# Editing an antibody against a putative quinol monooxygenase

The target is a putative quinol monooxygenase from Simiduia: MSATRINRFVAKAGQADALKLFLTELIPYITASPGCESCELLQQESQKTEFFIVEKWHDKAAHQASVAGFPKDKIQSAMALLAEAPQGNYYQRC

The starting antibody Fv, numbered sequentially along each chain: VH: QVQLQQSGAELVRPGASVTLSCKASGYTFTRLDIHWVKQTPVHGLEWIGTIKPRIDVIAYNQKFKGKAILTAGKSSSTAYMELRSLTSEDSAVYYCTGSYGNLEYWGQGTLVTVSA VL: DVVMTQTPLSLPVSLGDQASISCRSSQSVLDFFGDTQLHWYLQKPGQSPNLLIYKVSNRASGVPDRFSGSGSGTDFTLKISRVEAEDLGVYFCSQSAVYPLTFGGGTKLEIK

Backbone model:
Amino acid sequence: MSATRINRFVAKAGQADALKLFLTELIPYITASPGCESCELLQQESQKTEFFIVEKWHDKAAHQASVAGFPKDKIQSAMALLAEAPQGNYYQRC
Amino acid sequence: QVQLQQSGAELVRPGASVTLSCKASGYTFTRLDIHWVKQTPVHGLEWIGTIKPRIDVIAYNQKFKGKAILTAGKSSSTAYMELRSLTSEDSAVYYCTGSYGNLEYWGQGTLVTVSA
Amino acid sequence: DVVMTQTPLSLPVSLGDQASISCRSSQSVLDFFGDTQLHWYLQKPGQSPNLLIYKVSNRASGVPDRFSGSGSGTDFTLKISRVEAEDLGVYFCSQSAVYPLTFGGGTKLEIK
């Protein structure tokens, strides 16, 4: 029923600050989305190009509606900042 | 069950405008993203645009910008598409679809025929 | 625009046959959030299209398990393990990773 979504992003060399800025601006959208319980942006302590977003949702449908509802034109250029394909998975509490 | 009921067939003259409607029931209208899709034998399925009532966002396929105008009445749970300056190339079946995450619902389609 | 190319355009089958439909995208349809936004629709004669498979391999609610989707990168396949009369119609792939949202040209599944 409840869902945890974890996304991993890795910036190109020299693009960590640009990616951080974009992800920081994304957080209010996620947090305001119906069914969002929490949202945290994390940066790896040593590898400054690596980021995670950890999201808690009432259910998967709420997360999927938030993703589908985001204006795609705002994220098309953000793909160019990434050194690796973005990853996203669901997790359940143990 | 979510249902999308579209307005009836239209027979219109070149140069006129027409407004198509899409009424949602069985779900909270503002949670749906409403998409409009054109179908012709020649071009298949073409996305026209999307209106997102929850965040008041409209996105258009650049091909249809200026041709189609998307609006919504939140209190009436109805999405609208105006087609302007009609030509024979606008003759098609027009669908509205409503999506919420991975769930997707289609209206029955509205036939628009542009004839002199 | 992302061009979606389906093959074949027409697929004649006998009932009970396996059917396989290909969809190729002109670029990756992996979105920023880590999902591959490749979907399949069936339009039965006289009806609206209906979602069949979403995000490559997930069956929509009520879709029988004889339908399966697979693929990665730019190459995707829809398979029907045993064609039934109710499966006849036109199949479309689509992508929703980037604007404009685009559809394949369709594959008509019909009886030999």
């Amino acid at each position: 029923m409840s869902a945890t979504r974890i996304n991993r992003f890795v910036a190109k060399a020299g693009q960590a600050d640009a990616l951080k800025l974009f992800l920081t601006e994304l957080i209010p959208y996620i947090t305001a989305s119906p069914g969002c319980e929490s949202c945290e942006l994390l940066q790896q302590e040593s590898q400054k190009t690596e980021f995670f977003i950890v999201e808690k949702w009432h259910d998967k449908a709420a997360h999927q509606a938030s993703v589908a509802g985001f204006p795609k034109d705002k994220i098309q250029s953000a793909m160019a900042l990434l050194a690796e394909a973005p990853q996203g998975n669901y997790y359940q509490r143990c | 069950q979510v249902q999308l009921q579209q307005s009836g067939a239209e027979l219109v003259r070149p140069g006129a405008s027409v407004t198509l409607s899409c009424k949602a029931s069985g779900y909270t209208f503002t949670r749906l993203d409403i998409h409009w899709v054109k179908q012709t034998p020649v071009h298949g399925l073409e996305w026209i645009g999307t209106i997102k009532p929850r965040i008041d966002v409209i996105a258009y396929n650049q091909k249809f910008k200026g041709k189609a105008i998307l609006t919504a009445g939140k209190s009436s749970s109805t999405a609208y598409m105006e087609l302007r300056s009609l030509t024979s190339e606008d003759s098609a079946v027009y669908y509205c679809t409503g999506s919420y995450g991975n769930l997707e619902y289609w209206g029955q389609g509205t036939l628009v025929t542009v004839s002199a | 625009d992302v061009v979606m190319t389906q093959t074949p355009l027409s697929l004649p089958v006998s009932l009970g046959d396996q059917a396989s439909i290909s969809c190729r995208s002109s670029q990756s349809v992996l979105d920023f959030f880590g999902d591959t936004q490749l979907h399949w629709y069936l339009q039965k004669p006289g009806q609206s299209p209906n979602l069949l498979i979403y995000k490559v391999s997930n069956r929509a609610s009520g879709v029988p398990d004889r339908f399966s989707g697979s693929g990665s990168g730019t190459d995707f396949t829809l398979k029907i393990s045993r064609v039934e009369a109710e499966d006849l119609g036109v199949y479309f792939c689509s992508q929703s990773a980037v604007y404009p949202l685009t559809f394949g040209g369709g594959t008509k599944l019909e009886i030999k």

All structures and binding outcomes here are in silico predictions from a model, not measurements.

## Step 1: light-chain D31K

Problem: What does reversing a charge in CDR-L1 do?

Solution: The variant is expected to be a much weaker binder, so the starting design remains the incumbent. Light-chain D31 only grazes target V67, M79 and P86, yet lysine leaves no reliable pose. The aspartate may help shape its loop.

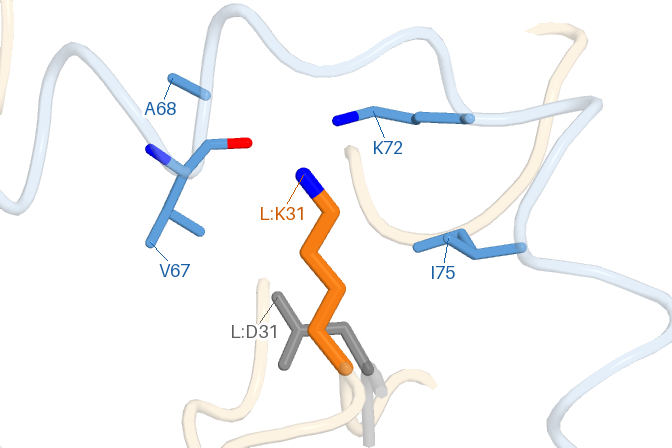
Light-chain D31K laid onto the earlier pose, with the old side chain gray, the new one orange, and target V67, A68, K72 and I75 blue. In every panel, a dashed line is a polar contact in that particular model; the text counts only contacts that most of the models share.

## Step 2: heavy-chain G101F

Problem: What if this CDR-H3 glycine gains an aromatic ring?

Solution: A much weaker binder is expected, and the edit is dropped. The glycine lightly touches helical target residues A61, Q64, A65 and A68. With phenylalanine the antibody cannot be placed confidently, perhaps for lack of room.

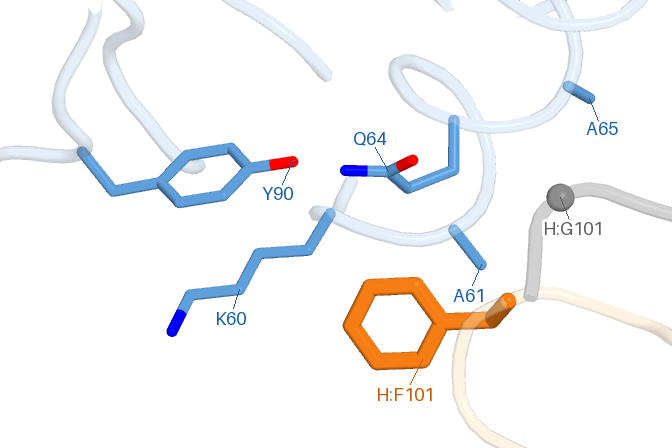
Heavy-chain G101F with target K60, A61, Q64, A65 and Y90.

## Step 3: light-chain D31N

Problem: How does a neutral amide compare with the CDR-L1 aspartate?

Solution: It too is expected to give a much weaker binder, so aspartate stays. Again no dependable pose emerges. Asparagine is similar in size, which suggests that the negative charge matters, though the aspartate's faint contacts do not show why.

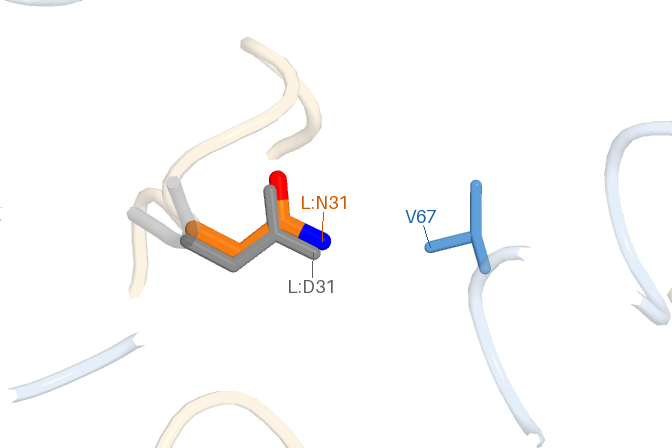
Light-chain D31N with target V67.

## Step 4: heavy-chain V57E

Problem: What follows when a CDR-H2 valine becomes glutamate?

Solution: This design is expected to be a stronger binder and becomes the incumbent. Valine scarcely reaches target P71, whereas the longer glutamate rests against it. Its charge may also suit nearby target K74.

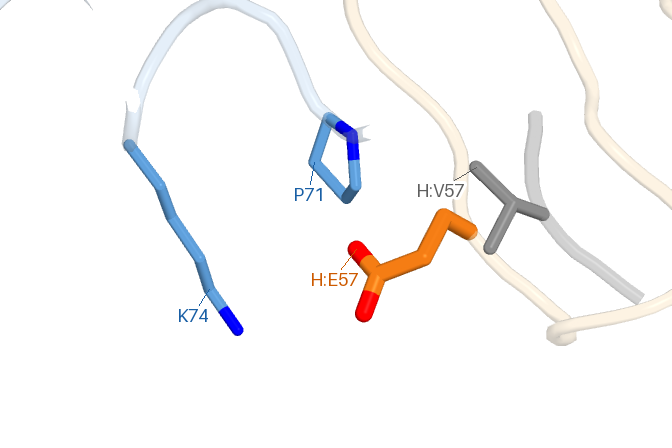
Heavy-chain V57E with target P71 and K74.

## Step 5: light-chain Y99I

Problem: How does isoleucine fare in place of this CDR-L3 tyrosine?

Solution: Predicted binding is about the same, and the incumbent keeps tyrosine. Both residues lie against target K72 and D73, so the ring seems dispensable here. A new backbone hydrogen bond to target Q76 brings no evident benefit.

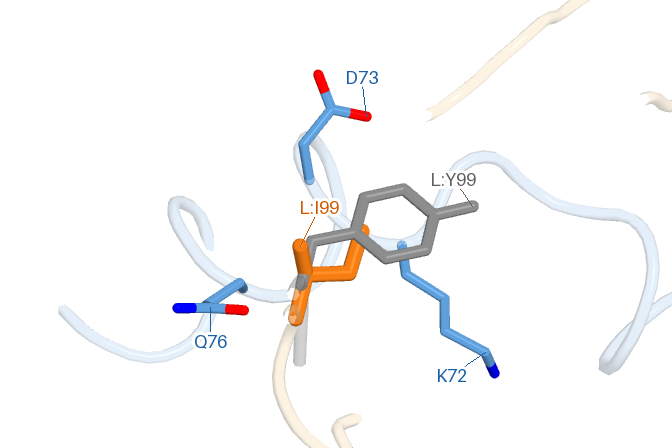
Light-chain Y99I with target K72, D73 and Q76.

## Step 6: light-chain K55I

Problem: What if a CDR-L2 lysine becomes hydrophobic?

Solution: A stronger binder is expected, and the edit joins the incumbent. Lysine brushes target Q64, isoleucine makes no lasting contact, and heavy-chain R54 loses its hydrogen bond to target Y29. These contacts do not explain the gain.

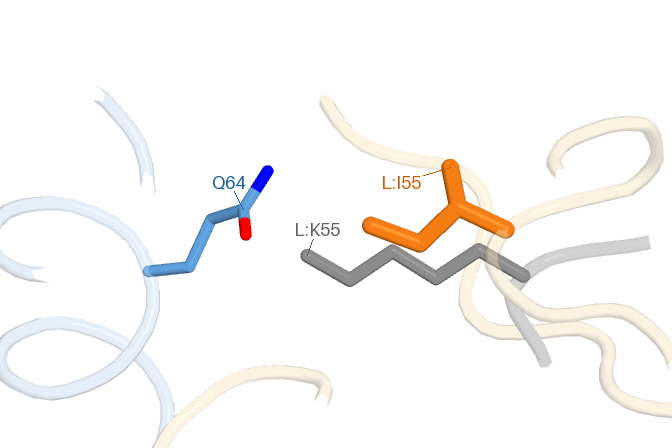
Light-chain K55I with target Q64.

## Step 7: light-chain S96D

Problem: What does adding a negative charge to CDR-L3 do?

Solution: The variant is expected to bind about equally well, so serine stays. Serine only skims target K72 in the incumbent, and aspartate hydrogen-bonds to it through the backbone, forming no salt bridge. Heavy-chain R54 also regains its bond to target Y29.

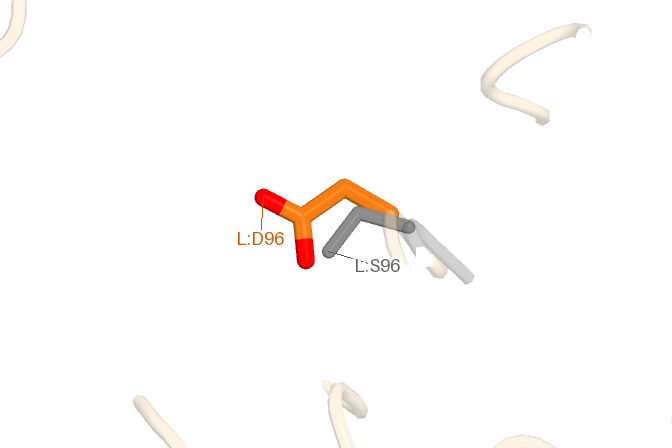
Light-chain S96D, with no target residue near enough to draw.

## Step 8: heavy-chain G101L

Problem: How does leucine, more flexible than phenylalanine, fare in CDR-H3?

Solution: It is expected to make a much weaker binder and is discarded. Leucine meets target A65, but heavy-chain Y100 loses that same contact and heavy-chain K52 stops resting on target G69. The added bulk seems to displace existing packing.

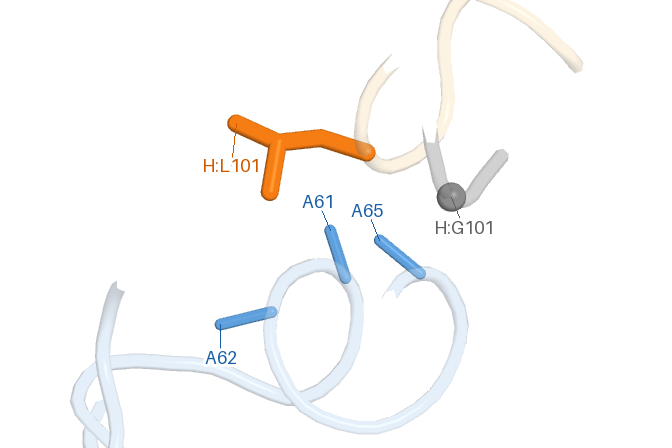
Heavy-chain G101L, the old binder laid onto the new pose, with target A61, A62 and A65.

## Step 9: light-chain G34L

Problem: What happens when leucine replaces a glycine in CDR-L1?

Solution: The prediction is a much weaker binder, and the incumbent stands. Glycine sits lightly against target P86 and strand residues R5, N7, Q87 and G88. Leucine yields no trustworthy pose, suggesting tight space or a backbone shape that needs glycine.

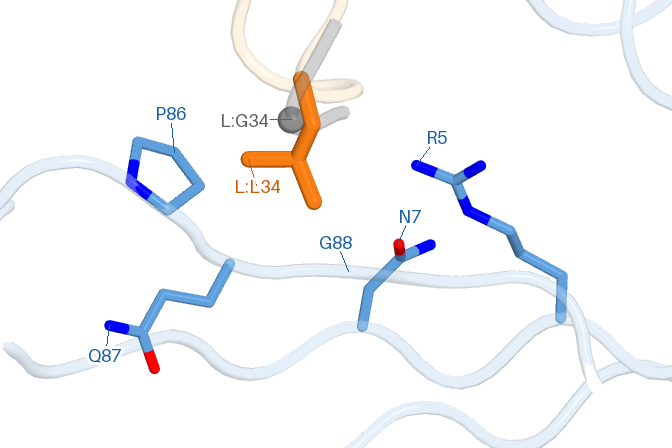
Light-chain G34L with target R5, N7, P86, Q87 and G88.

## Step 10: light-chain G34E

Problem: What about a charged side chain at the same position?

Solution: Again a much weaker binder is expected, so glycine remains. Glutamate contacts target P86, Q87 and G88, hydrogen-bonding to the G88 backbone, and gains elsewhere include a salt bridge from heavy-chain E57 to target K74. However, light-chain L30 leaves target A85 and P86, and heavy-chain K52 loses its bond to the target A68 backbone. Making room apparently shifts the interface at a net cost.

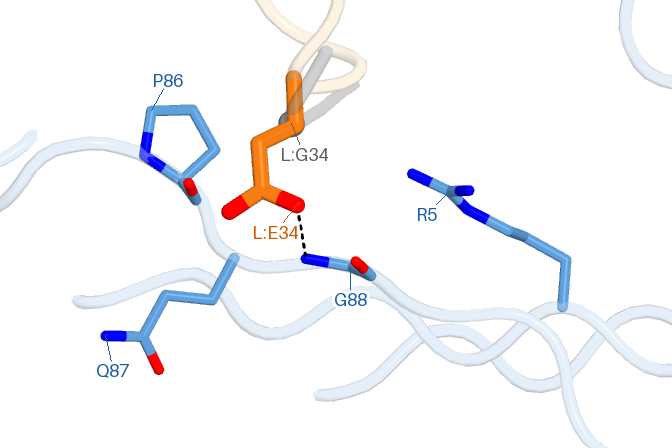
Light-chain G34E with target R5, P86, Q87 and G88.

## Step 11: light-chain V98N

Problem: What comes of making this CDR-L3 valine polar?

Solution: An equally strong binder, roughly, is expected, and valine is retained. Asparagine trades packing against target Q76 for a hydrogen bond to it, seemingly an even exchange. Heavy-chain K52 gains a bond to the target F70 backbone, and heavy-chain R54 one to target Y29.

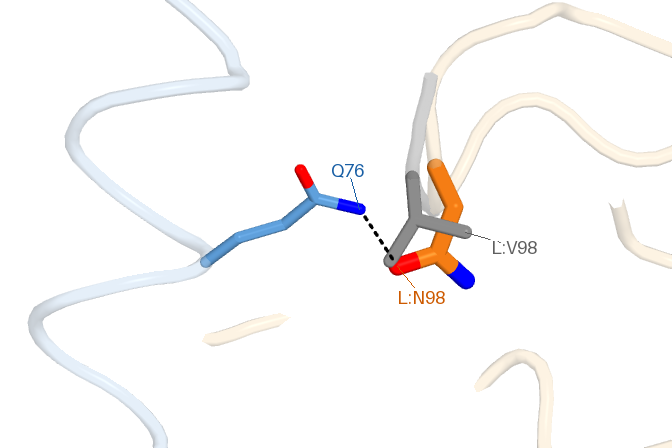
Light-chain V98N with target Q76.

## Step 12: heavy-chain G101T

Problem: How does the smaller, polar threonine compare with the CDR-H3 glycine?

Solution: This variant is expected to be a much weaker binder and is set aside. Threonine presses on target Q64 and A65, while heavy-chain K52 loses its packing against target G69. All three replacements suggest that glycine lets the loop sit close to the helix.

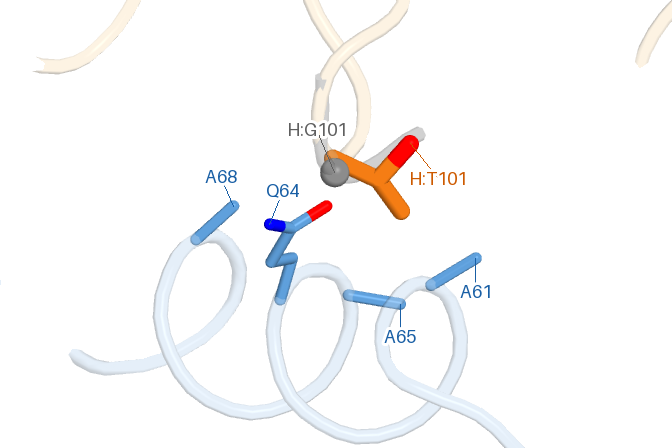
Heavy-chain G101T with target A61, Q64, A65 and A68.

## Step 13: light-chain F32I

Problem: What if a CDR-L1 phenylalanine becomes a branched aliphatic residue?

Solution: A weaker binder is expected, so phenylalanine stays. Its ring occupies a hydrophobic pocket of target F9, F22, L23, I75, A78, M79 and L82. Isoleucine reaches all but L23, probably filling the pocket less fully. Heavy-chain E57 also comes near the like-charged target D73.

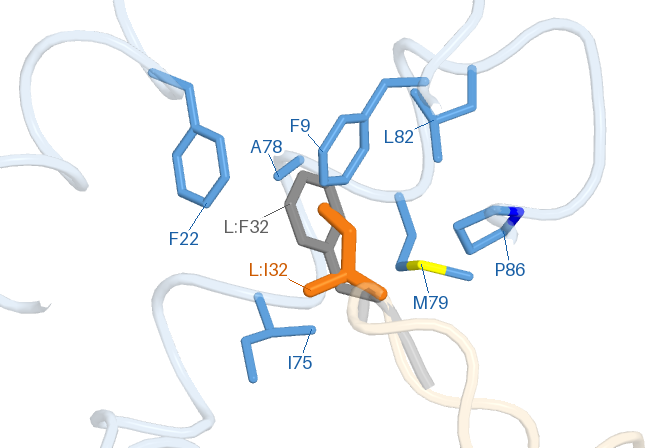
Light-chain F32I with target F9, F22, I75, A78, M79 and L82.

## Step 14: light-chain F32Y

Problem: What does keeping that ring and adding a hydroxyl do?

Solution: The result is expected to be a much weaker binder and is not kept. Of the pocket contacts, only target I75 and M79 remain. Light-chain L30 loses target A85 and P86, and heavy-chain N102 its hydrogen bond to target Q64. The nonpolar pocket probably cannot accommodate the hydroxyl.

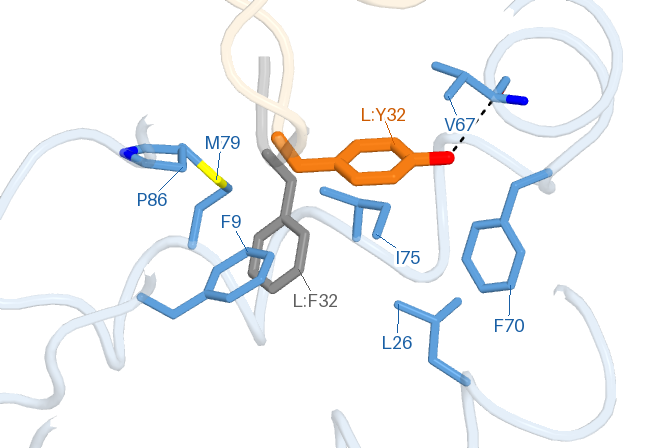
Light-chain F32Y with target F9, L26, V67, F70, I75 and M79.

## Step 15: heavy-chain K52L

Problem: What happens when leucine replaces a lysine in CDR-H2?

Solution: This design is expected to be a much stronger binder and becomes the incumbent. Lysine hydrogen-bonds to the backbone of target A68 and G69. Leucine gives up those bonds, keeps the G69 packing and adds target P71. Heavy-chain R54 now rests on target Y29 and hydrogen-bonds to it and to target S33. A nonpolar side chain plausibly costs less to bury here and seats the loop better.

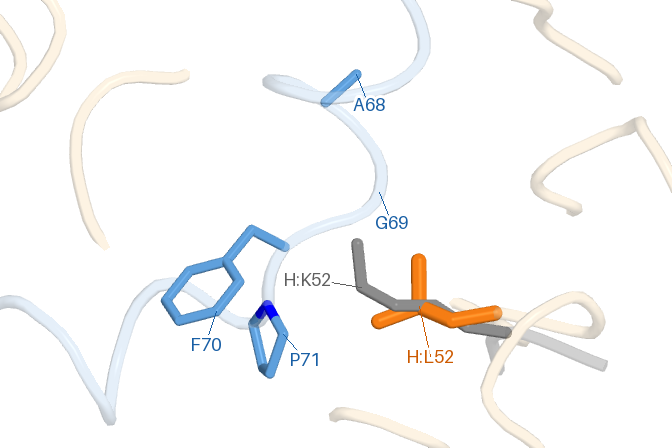
Heavy-chain K52L with target A68, G69, F70 and P71.

## Step 16: light-chain Y99V

Problem: How does valine compare with the CDR-L3 tyrosine?

Solution: A much weaker binder is expected, so tyrosine stays. Valine keeps target K72 but loses D73. Heavy-chain L52 also loses target P71, and heavy-chain R54 its packing against target Y29 and bond to S33. Valine may be too short where isoleucine suffices, although isoleucine is tested on an earlier incumbent.

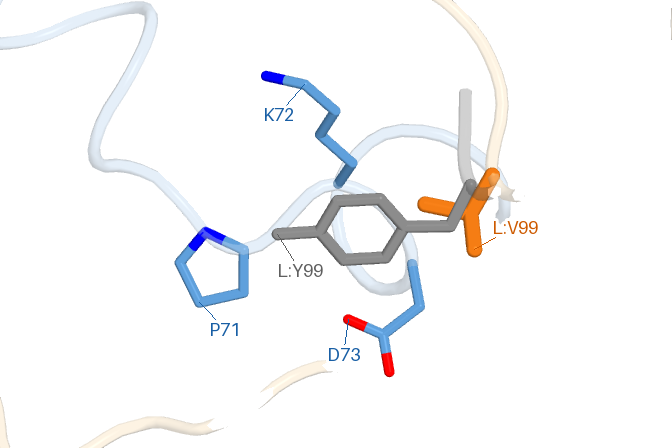
Light-chain Y99V with target P71, K72 and D73.

## Step 17: heavy-chain R31F

Problem: What if a CDR-H1 arginine becomes aromatic?

Solution: Expected binding is essentially unchanged, and the incumbent stands. Arginine lies against target P34, which phenylalanine only grazes, so this contact seems to contribute little.

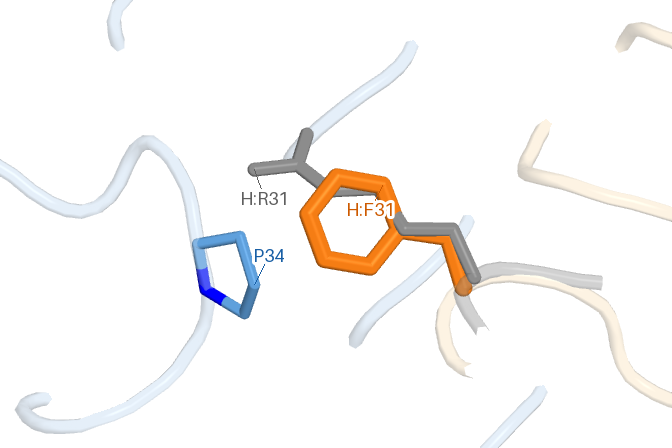
Heavy-chain R31F with target P34.

## Heavy-chain K52L+V57E with light-chain K55I

The best design carries these three edits and is expected to be a much stronger binder than the start: VH: QVQLQQSGAELVRPGASVTLSCKASGYTFTRLDIHWVKQTPVHGLEWIGTILPRIDEIAYNQKFKGKAILTAGKSSSTAYMELRSLTSEDSAVYYCTGSYGNLEYWGQGTLVTVSA VL: DVVMTQTPLSLPVSLGDQASISCRSSQSVLDFFGDTQLHWYLQKPGQSPNLLIYIVSNRASGVPDRFSGSGSGTDFTLKISRVEAEDLGVYFCSQSAVYPLTFGGGTKLEIK

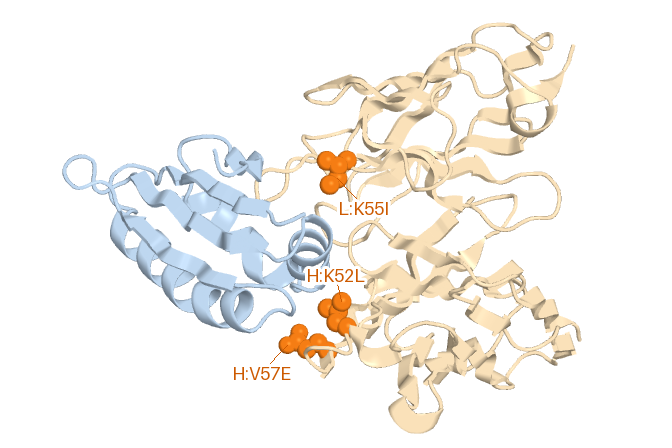
The final complex, target pale blue and binder pale orange, with heavy-chain K52L+V57E and light-chain K55I as orange spheres.

## What this target wants

The predictions favor a hydrophobic anchor in CDR-L1, with light-chain F32 filling the target's pocket. Beside it, light-chain F33 contacts target L26, V67 and I75, and light-chain D35 forms a salt bridge with target R5, though neither is tested by an edit.

Around target P71, they favor nonpolar heavy-chain L52 and acidic heavy-chain E57, which pairs with target K74 in the final design, while heavy-chain R54 bonds to target Y29 and S33. Light-chain position 99 appears to need enough length to reach both target K72 and D73. Isoleucine is preferred to lysine at light-chain position 55, for unclear reasons.

The predictions argue against adding side chains at heavy-chain G101 or light-chain G34, neutralizing or reversing light-chain D31, and shrinking or hydroxylating light-chain F32. A residue that hardly touches this target is not necessarily free to change.